Designing an antibody against a tail assembly chaperone

This site on a tail assembly chaperone poses a problem of mixed chemistry. Its helices carry arginines alongside aromatic and aliphatic side chains, and an adjoining loop presents exposed backbone, hydroxyl groups and an aspartate. A binder has to cover the nonpolar parts without leaving buried polar groups short of partners.

Target sequence: MSTQIEVTMRDGTTHTVEVINPDRVRWDRTAHRHKWPKFSEVPFWGMTFWAYAAMTRLGLYSDTWEQFSDVDCIDVYGEADDEATELDPTRPTAPLEP

Starting antibody Fv, heavy-chain and light-chain variable domains: VH: QVQLVQSGAEVKKPGSSVKVSCKASGGSSSIDFISWVRQAPGQGLEWMGWISIKYKVTNYAQKFQGRVIITADESSNTAYMELNSLKSEDTAVYYCAKMPEEENEDGIPIVLHLMDIWGQGTMVTVSS VL: DIVLTQTPLSLPVSLGDQASISCRSSQSLLNSNGNTSLHWYLQKPGQSPKLLIYKVSNRDSGVPDRFSGSGSGTDFTLKISRVEAEDLGVYFCSQGLSPPSITFGAGTKLELK

Predicted starting complex, target first:
């Protein structure tokens, strides 16, 4: 299952990219290697990393994670995912599960 | 060894369209990123756009946005460039070229925005 | 867009001469990872362009060591220590700093006097 996200860059460009499972696995490997907090503890950090991994994979970005997260990427928004909706215990989880 | 083979020369009238193919074959690495570059007679090189064949994500130079359509067929490992509303100044040799990849510090494949292998070129002549 | 300015546009030489070609960028081509996105191509008469040097100074496979690239930031140079007949043609610099965009210099024609 892929998730579309909108990525806004500081130069004013925007990208709609699909986050695929390899991008998610790259967060897990990188976060483990650097002893970063769990995704659930740092959801904006995690979503920004997904954007970085996807944009890099698609040839749309070629600098470091630090440059992306600290400088170049100014916003990430999930098109098919509402984190408030995902975290609400009264709502069904099925729409985001394949 | 990777080879890029392009379709043959074309003669077109102003206002028409042309579609050039670029078939990638050979080599041990999968080919994903194909760039299109044109060269008018006696002129320099002009980047038109590139595509990821695997993901079918395209990017166009601003000058060609709205006139160029780049597509790909992953099953035949072929990229296509279509240029619409042809004018005499579109007379040029059209090249496809491969963009190589390397891994970054996080193990993520990163495309190098350069062209390491070029097709033989396709002459498109637009005459009134 | 990032503009690349090549000088000279035409470079007449004798075989055996040293040749030097300049490429100047309208802005720095240095990434924060330390790589510089400046590349050189040679287009021999009647042929497609071929990659010569990538990331300023790395020769592509099969490129003779008489070709060398140098520079940093905005100013870059391609040198040929002893020009041979097979080196004649047009040299282009190119950059790919800010994906997806790619731009080329106007070219330098290396030709016999």
């Amino acid at each position: 299952m892929s998730t579309q996200i909108e990525v806004t860059m500081r130069d004013g460009t925007t990208h709609t990219v699909e986050v695929i499972n390899p991008d998610r696995v790259r967060w897990d490997r990188t976060a483990h290697r650097h002893k970063w907090p769990k995704f659930s503890e740092v959801p904006f950090w995690g979503m920004t990393f997904w954007a970085y991994a996807a944009m890099t994979r698609l040839g749309l970005y070629s600098d470091t994670w630090e440059q992306f997260s600290d400088v170049d990427c100014i916003d990430v928004y999930g098109e098919a995912d509402d984190e408030a909706t995902e975290l609400d215990p009264t709502r069904p989880t099925a729409p985001l599960e394949p | 060894q990777v080879q890029l083979v392009q379709s043959g020369a074309e003669v077109k009238k102003p206002g028409s369209s042309v579609k050039v193919s670029c078939k990638a074959s050979g080599g041990s690495s999968s080919i994903d990123f194909i760039s299109w570059v044109r060269q008018a007679p006696g002129q320099g090189l002009e980047w038109m756009g590139w595509i990821s064949i695997k993901y079918k994500v395209t990017n166009y130079a601003q000058k060609f946005q709205g006139r160029v359509i780049i597509t790909a067929d992953e099953s035949s490992n072929t990229a296509y460039m279509e240029l619409n509303s042809l004018k005499s100044e579109d007379t040029a040799v059209y090249y496809c070229a491969k963009m190589p990849e390397e891994e970054n510090e996080d193990g993520i494949p990163i495309v190098l925005h350069l062209m390491d292998i070029w097709g033989q070129g396709t002459m498109v002549t637009v005459s009134s | 867009d990032i503009v690349l300015t090549q000088t000279p546009l035409s470079l007449p030489v004798s075989l055996g001469d040293q040749a030097s070609i300049s490429c100047r960028s309208s802005q720095s081509l240095l990434n924060s990872n330390g790589n510089t996105s400046l590349h050189w191509y040679l287009q021999k008469p009647g042929q497609s362009p071929k990659l010569l040097i990538y990331k300023v100074s790395n020769r592509d496979s099969g490129v003779p060591d008489r070709f060398s690239g140098s520079g940093s930031g905005t100013d870059f140079t391609l040198k040929i220590s002893r020009v041979e007949a097979e080196d004649l043609g047009v040299y282009f610099c190119s950059q790919g700093l800010s994906p997806p965009s790619i731009t080329f210099g106007a070219g330098t024609k290396l030709e016999l006097k």

Every structure and binding effect described here is a computational prediction, not a measurement. Numbering runs sequentially along each chain and follows no antibody scheme.

At the start, the heavy-chain CDR-H3 loop lies against target R26, R33, Y52, A53 and T56 and reaches the target loop at G59 and S62. CDR-H1 and CDR-H2 gather around target L58 and G59, while light-chain CDR-L1 meets target D63. Each variant is compared with its parent, the best design up to that point.

1. Which way does heavy-chain G107F shift predicted affinity? Result: Neither way; it is likely unchanged. This CDR-H3 glycine only grazes target R26. Phenylalanine rests against target R33 and its backbone hydrogen-bonds to R26, but heavy-chain I108 loses touch with target T56. The gains and the loss may offset each other, and the parent stays.

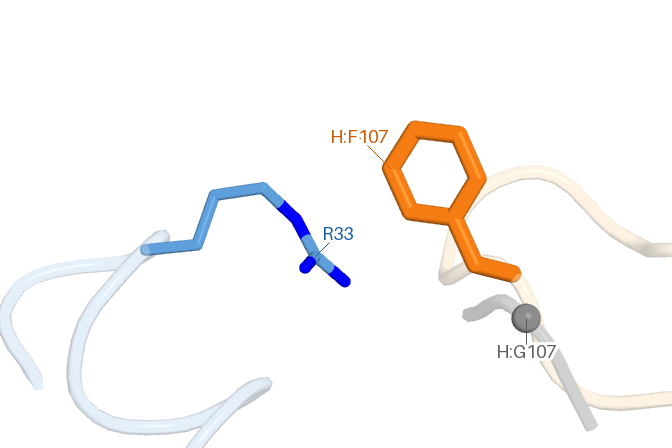
Heavy-chain G107F beside target R33, with the old side chain gray, the new one orange and target residues blue. Dashes in these pictures mark polar contacts in a single prediction; the text follows the consensus of the predictions, so the two can differ.

2. Would the heavy-chain W50S variant bind less well than the parent? Result: Yes, far less well, by prediction. The CDR-H2 tryptophan lies against target G59. Glycine has no side chain, so a broad ring can settle close to its backbone, a surface that serine is probably too small to cover. The variant yields no reliable bound structure, so its contacts cannot be described. W50 is kept.

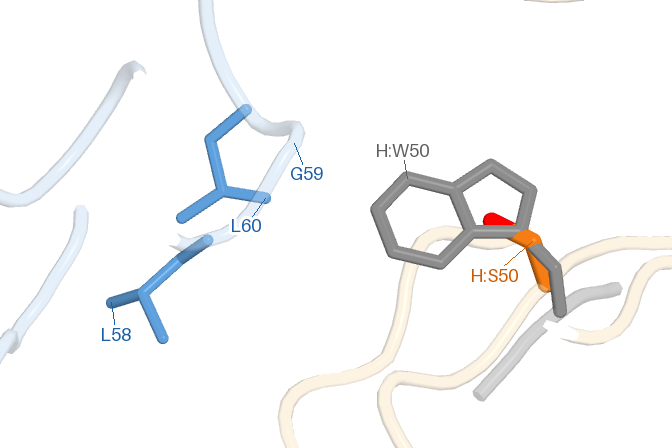
Heavy-chain W50S with target L58, G59 and L60.

3. Is modelled binding lower or higher after light-chain N31Y? Result: Higher. In CDR-L1, asparagine touches target D63, whereas tyrosine spans both S62 and D63. Nearby, light-chain S32 gains a hydrogen bond to target Q67, and light-chain N33 settles against target T64. The ring plausibly covers more of this polar loop and helps seat its neighbours. This variant becomes the parent.

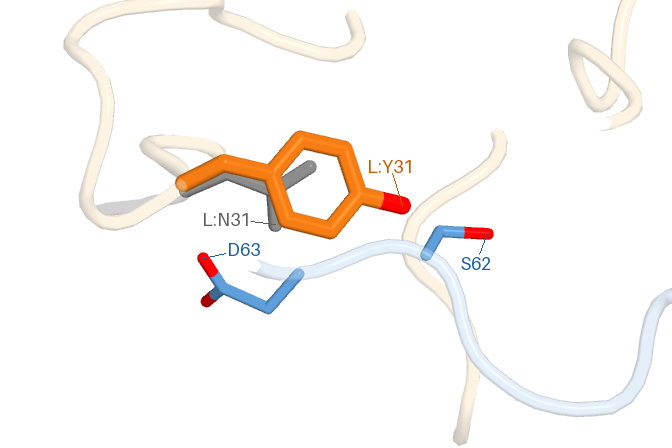
Light-chain N31Y with target S62 and D63.

4. Is predicted binding gained or reduced with heavy-chain I110V? Result: Gained. Valine is one carbon smaller than isoleucine, yet it keeps the same contacts with target T56 and S62. The differences appear elsewhere in CDR-H3, where the backbone of heavy-chain E105 hydrogen-bonds to target R33 and heavy-chain D106 meets target F49. A more compact branched side chain may let the loop sit better. I110V is carried forward alongside N31Y.

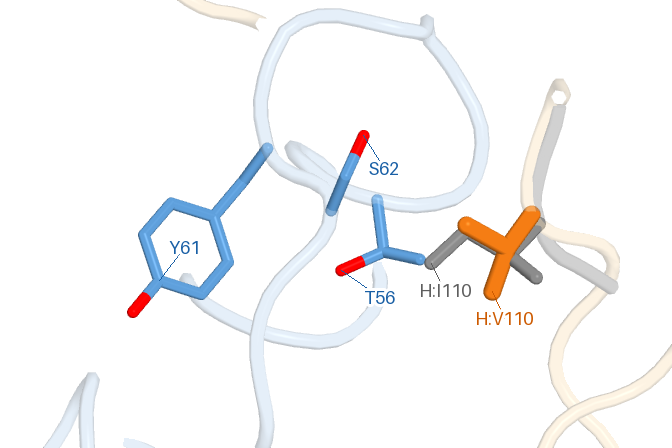
Heavy-chain I110V with target T56, Y61 and S62.

5. Is the computed effect of heavy-chain P109V enhancing, neutral or detrimental? Result: Strongly detrimental. This CDR-H3 proline only brushes target R26, T56 and R57, and valine brushes just T56. The wider interface shifts, however. Heavy-chain D106 loses its salt bridge to target R33 and heavy-chain V57 leaves target L58, while new contacts form with target I20, T64 and W65. Proline restricts the backbone, so its likely job is to hold the loop in shape. It stays.

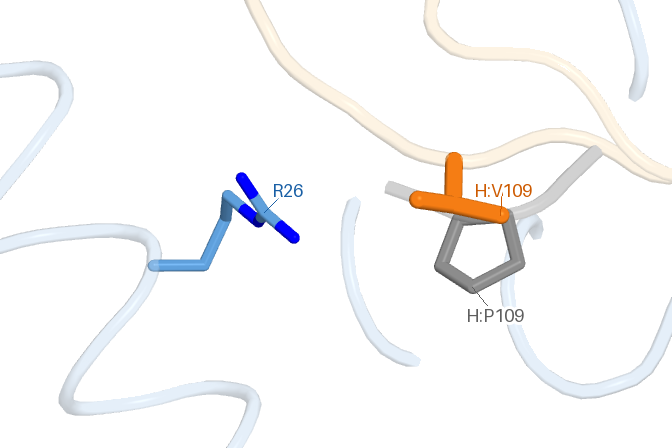
Heavy-chain P109V near target R26.

6. In which direction does heavy-chain V110P move predicted affinity? Result: Sharply downward. Proline keeps valine's contact with target T56 but loses S62, and heavy-chain N104 no longer hydrogen-bonds to target Y52. Heavy-chain E105 trades its backbone hydrogen bond to target R33 for a salt bridge, and heavy-chain I108 reaches target P22, without rescuing the variant. A backbone constraint at this position seems to distort CDR-H3, and valine is retained.

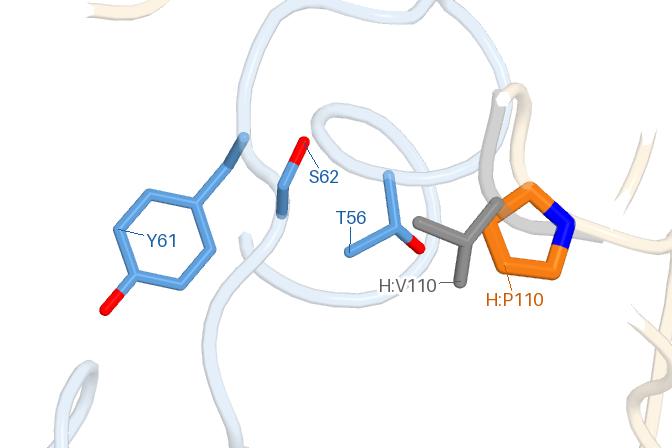
Heavy-chain V110P with target T56, Y61 and S62.

7. Is the heavy-chain N104R variant expected to bind less well than the parent? Result: Yes, less well. Arginine preserves this CDR-H3 asparagine's hydrogen bond to target Y52 and adds bonds to the backbone of target S62 and D63. Yet heavy-chain E105 loses its backbone bond to target R33, and heavy-chain D106 leaves target F49. Fitting in the long side chain may displace these neighbours at a cost the extra bonds cannot repay. The parent stands.

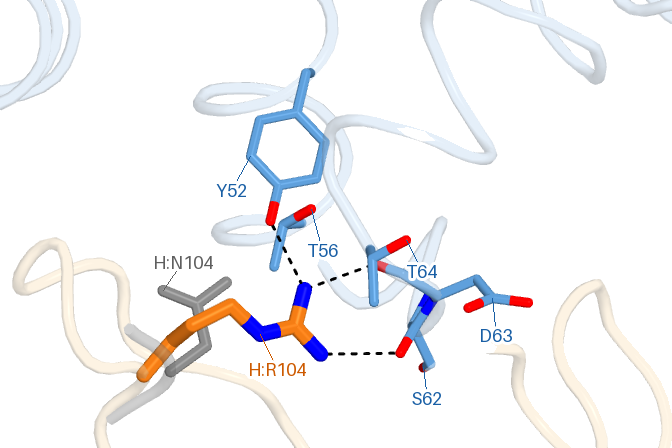
Heavy-chain N104R with target Y52, T56, S62, D63 and T64.

8. Does predicted binding end up lower or higher after heavy-chain V57M? Result: Neither; it is essentially the same. In the parent, this CDR-H2 valine touches target L58 and L60, while methionine touches only L58. Both side chains are nonpolar and suit a leucine partner, and the L60 contact appears to matter little. The mutation is not adopted.

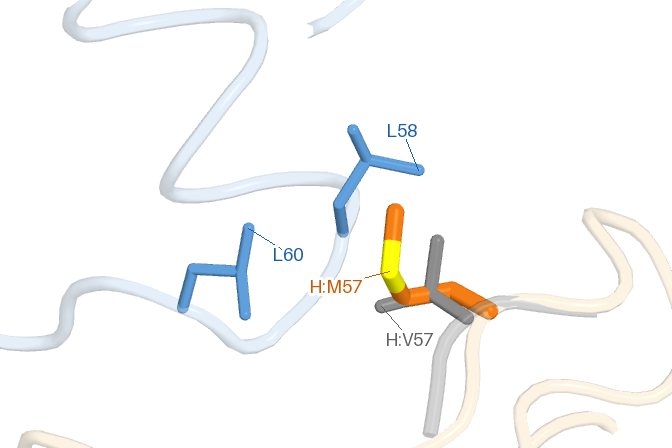
Heavy-chain V57M with target L58 and L60.

9. Does heavy-chain V110Y bring a gain or a reduction in modelled binding? Result: A reduction. Like proline, tyrosine holds on to target T56 but gives up S62. Of the residues tried here, the better ones, valine and isoleucine, touch both. This suggests a space suited to a compact branched side chain and awkward for a large ring. V110 remains.

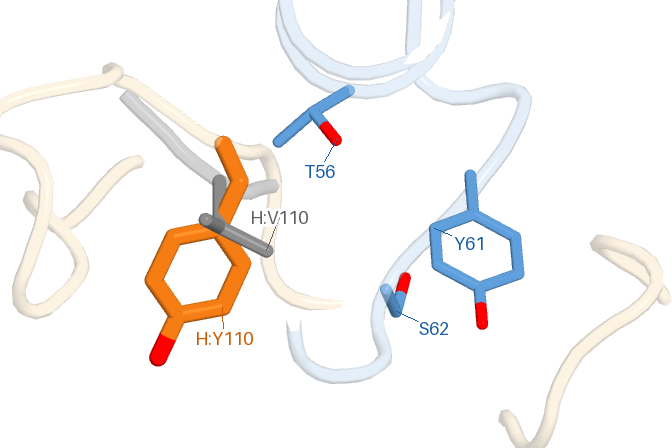
Heavy-chain V110Y with target T56, Y61 and S62.

10. How should the predicted effect of heavy-chain N104Y be classed: enhancing, neutral or detrimental? Result: Detrimental, by a large margin. Tyrosine rests on target S62 and hydrogen-bonds to its backbone, but asparagine's bond to target Y52 disappears. As with arginine, heavy-chain E105 and D106 lose their respective contacts with target R33 and F49. Bulk seems to unsettle the loop in both variants, and losing the Y52 bond may explain why this one fares worse. N104 is kept.

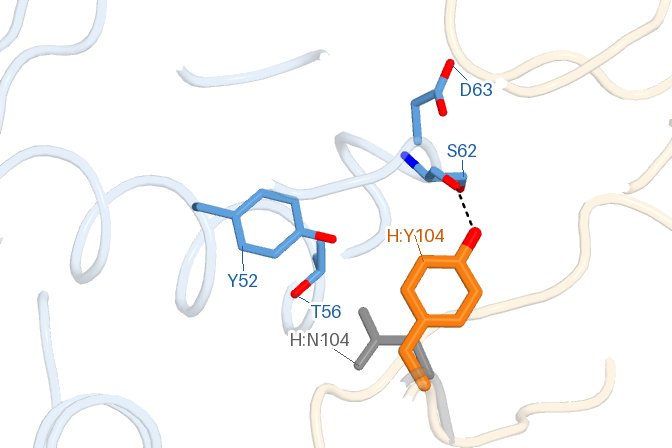
Heavy-chain N104Y with target Y52, T56, S62 and D63.

11. Which way does heavy-chain D106F shift computed affinity? Result: Upward. This CDR-H3 aspartate forms a salt bridge with target R33 and touches F49. Phenylalanine gives up the salt bridge and nestles among target T30, F49, Y52 and W65, while heavy-chain E105 loses its backbone bond to R33. Burying a ring in this largely aromatic patch is probably worth more than an ion pair that competes with water. D106F joins N31Y and I110V in the new parent.

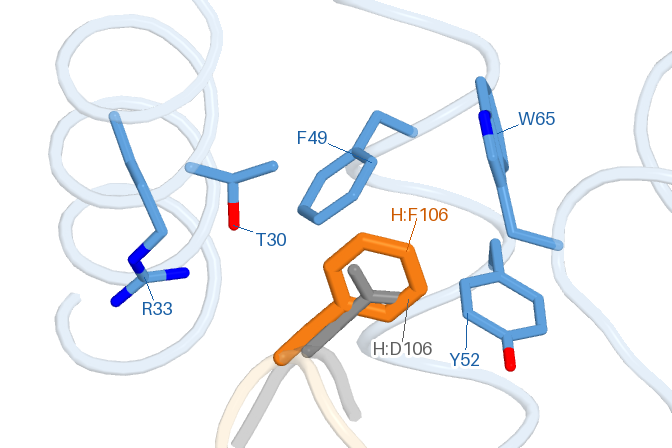
Heavy-chain D106F with target T30, R33, F49, Y52 and W65.

12. Would the heavy-chain I108V variant be predicted to bind less well than the parent? Result: No, about as well. This CDR-H3 isoleucine lies against target R26, Y52, A53, T56 and R57. The shorter valine keeps all of these except Y52. Either branched nonpolar residue seems able to cover this helical surface, so the parent keeps isoleucine.

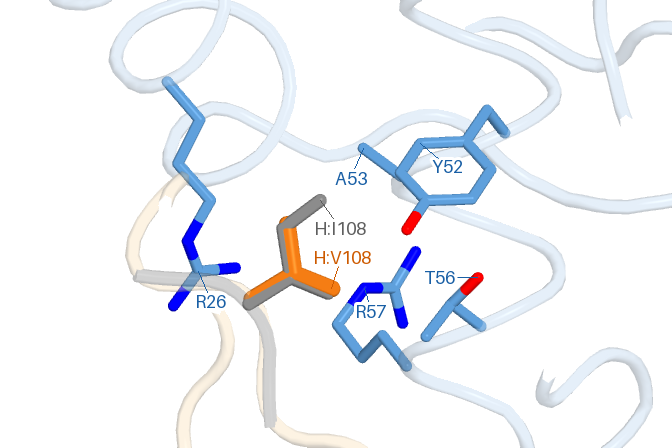
Heavy-chain I108V with target R26, Y52, A53, T56 and R57.

13. Is expected binding lower or higher after heavy-chain F106N? Result: Lower. Asparagine retains the contact with target F49 but loses those that phenylalanine makes with T30, Y52 and W65. Heavy-chain I108 also slips away from target R57. A smaller, polar side chain apparently leaves the aromatic patch poorly covered, and F106 stays.

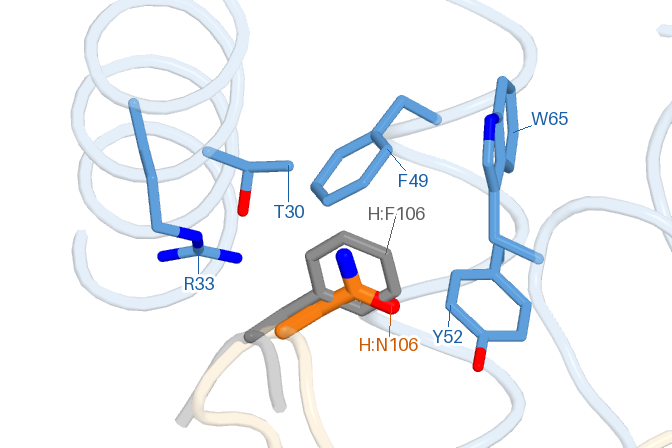
Heavy-chain F106N with target T30, R33, F49, Y52 and W65.

14. Is modelled binding gained or reduced with light-chain N33G? Result: Neither; it is about the same. The CDR-L1 asparagine rests on target T64, whereas glycine only skims D63 and T64. Light-chain S32 moves a hydrogen bond from target Q67 to T64 while still touching Q67. That adjustment may make up for the missing side chain. The parent is unchanged.

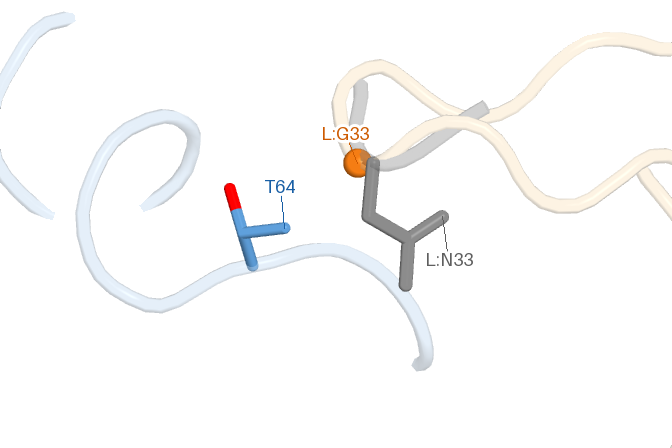
Light-chain N33G beside target T64.

15. Is heavy-chain Y55A predicted to be enhancing, neutral or detrimental? Result: Neutral. The CDR-H2 tyrosine covers target I20, R57 and L58, while alanine scarcely reaches L58. Heavy-chain V57 also loses target L60. The contacts do not explain why so much can be removed at so little cost. With no improvement, Y55 is retained.

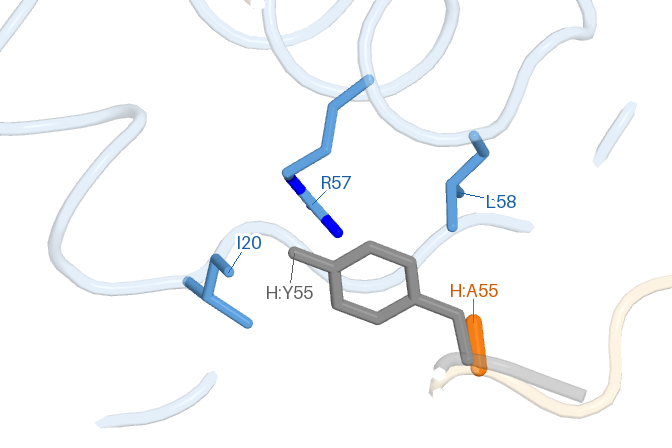
Heavy-chain Y55A with target I20, R57 and L58.

16. In which direction does heavy-chain G107E move predicted affinity? Result: In neither; it likely holds steady. Glutamate keeps the backbone hydrogen bond that glycine now makes to target R26 and adds salt bridges to target R29 and R33. Charged groups must shed water to pair, which may cancel the benefit. Since phenylalanine is also neutral here, the side chain seems to matter little. Glycine stays.

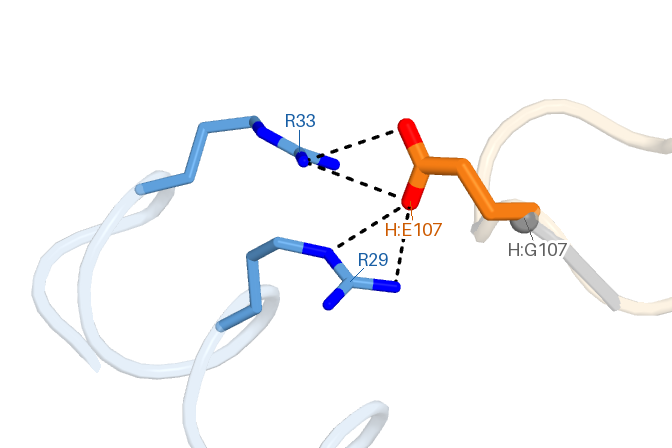
Heavy-chain G107E with target R29 and R33.

17. Would the heavy-chain F106S variant bind less well than the parent? Result: Yes, far less well in the model. Where phenylalanine sits firmly against target T30, F49, Y52 and W65, serine makes only glancing contact with T30, R33, F49 and Y52. Heavy-chain I108 again loses target R57. Aspartate, asparagine and serine all trail phenylalanine, which supports the inference that this patch rewards a large nonpolar ring. F106 is kept.

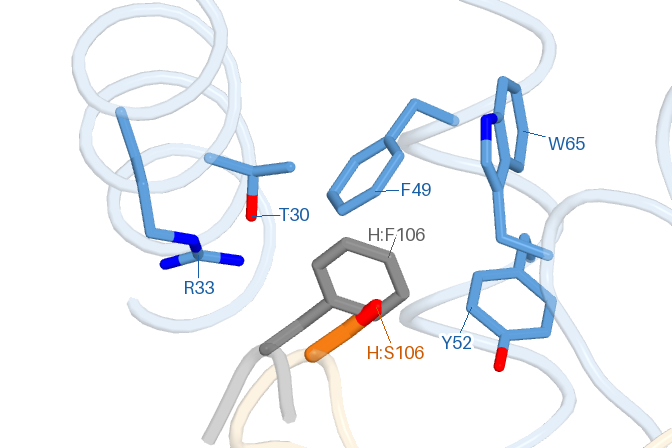
Heavy-chain F106S with target T30, R33, F49, Y52 and W65.

The best design overall is variant 11, which combines light-chain N31Y with heavy-chain I110V and D106F. It is predicted to bind far better than the starting antibody, and its interface is modelled with confidence.

Final sequence: VH: QVQLVQSGAEVKKPGSSVKVSCKASGGSSSIDFISWVRQAPGQGLEWMGWISIKYKVTNYAQKFQGRVIITADESSNTAYMELNSLKSEDTAVYYCAKMPEEENEFGIPVVLHLMDIWGQGTMVTVSS VL: DIVLTQTPLSLPVSLGDQASISCRSSQSLLYSNGNTSLHWYLQKPGQSPKLLIYKVSNRDSGVPDRFSGSGSGTDFTLKISRVEAEDLGVYFCSQGLSPPSITFGAGTKLELK

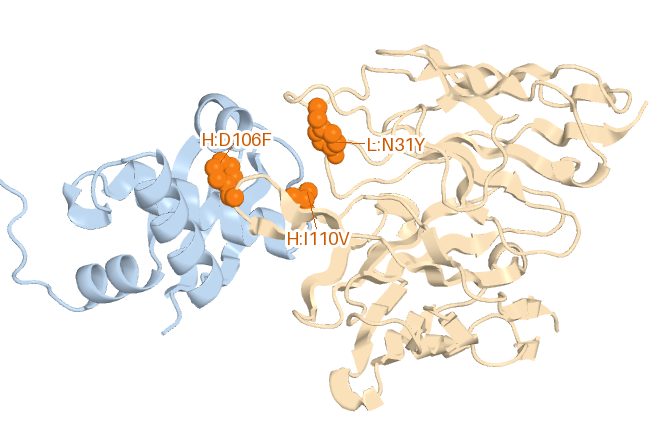
The whole final complex, with the target pale blue, the binder pale orange and the side chains that differ from the start shown as orange spheres.

What does this target want from a binder? The predictions favor aromatic rings at particular places: phenylalanine at heavy-chain 106 against target T30, F49, Y52 and W65, tryptophan at heavy-chain 50 over target G59, and tyrosine at light-chain 31 across target S62 and D63. Within CDR-H3 they also favor a small hydrogen-bonding asparagine at 104 for target Y52, proline at 109, probably for loop shape, and a compact valine at 110 against target T56 and S62. Either isoleucine or valine serves at heavy-chain 108.

The substitutions tried at heavy-chain 55, 57 and 107 and light-chain 33 make little predicted difference. On the heavy chain, the predictions argue against small polar residues at 50 or 106, bulky ones at 104 or 110, and removing the proline at 109 or introducing one at 110. Although the site is rich in arginine, added salt bridges do not improve these models. The predictions instead favor covering the target's aromatic patch while preserving the fit of CDR-H3.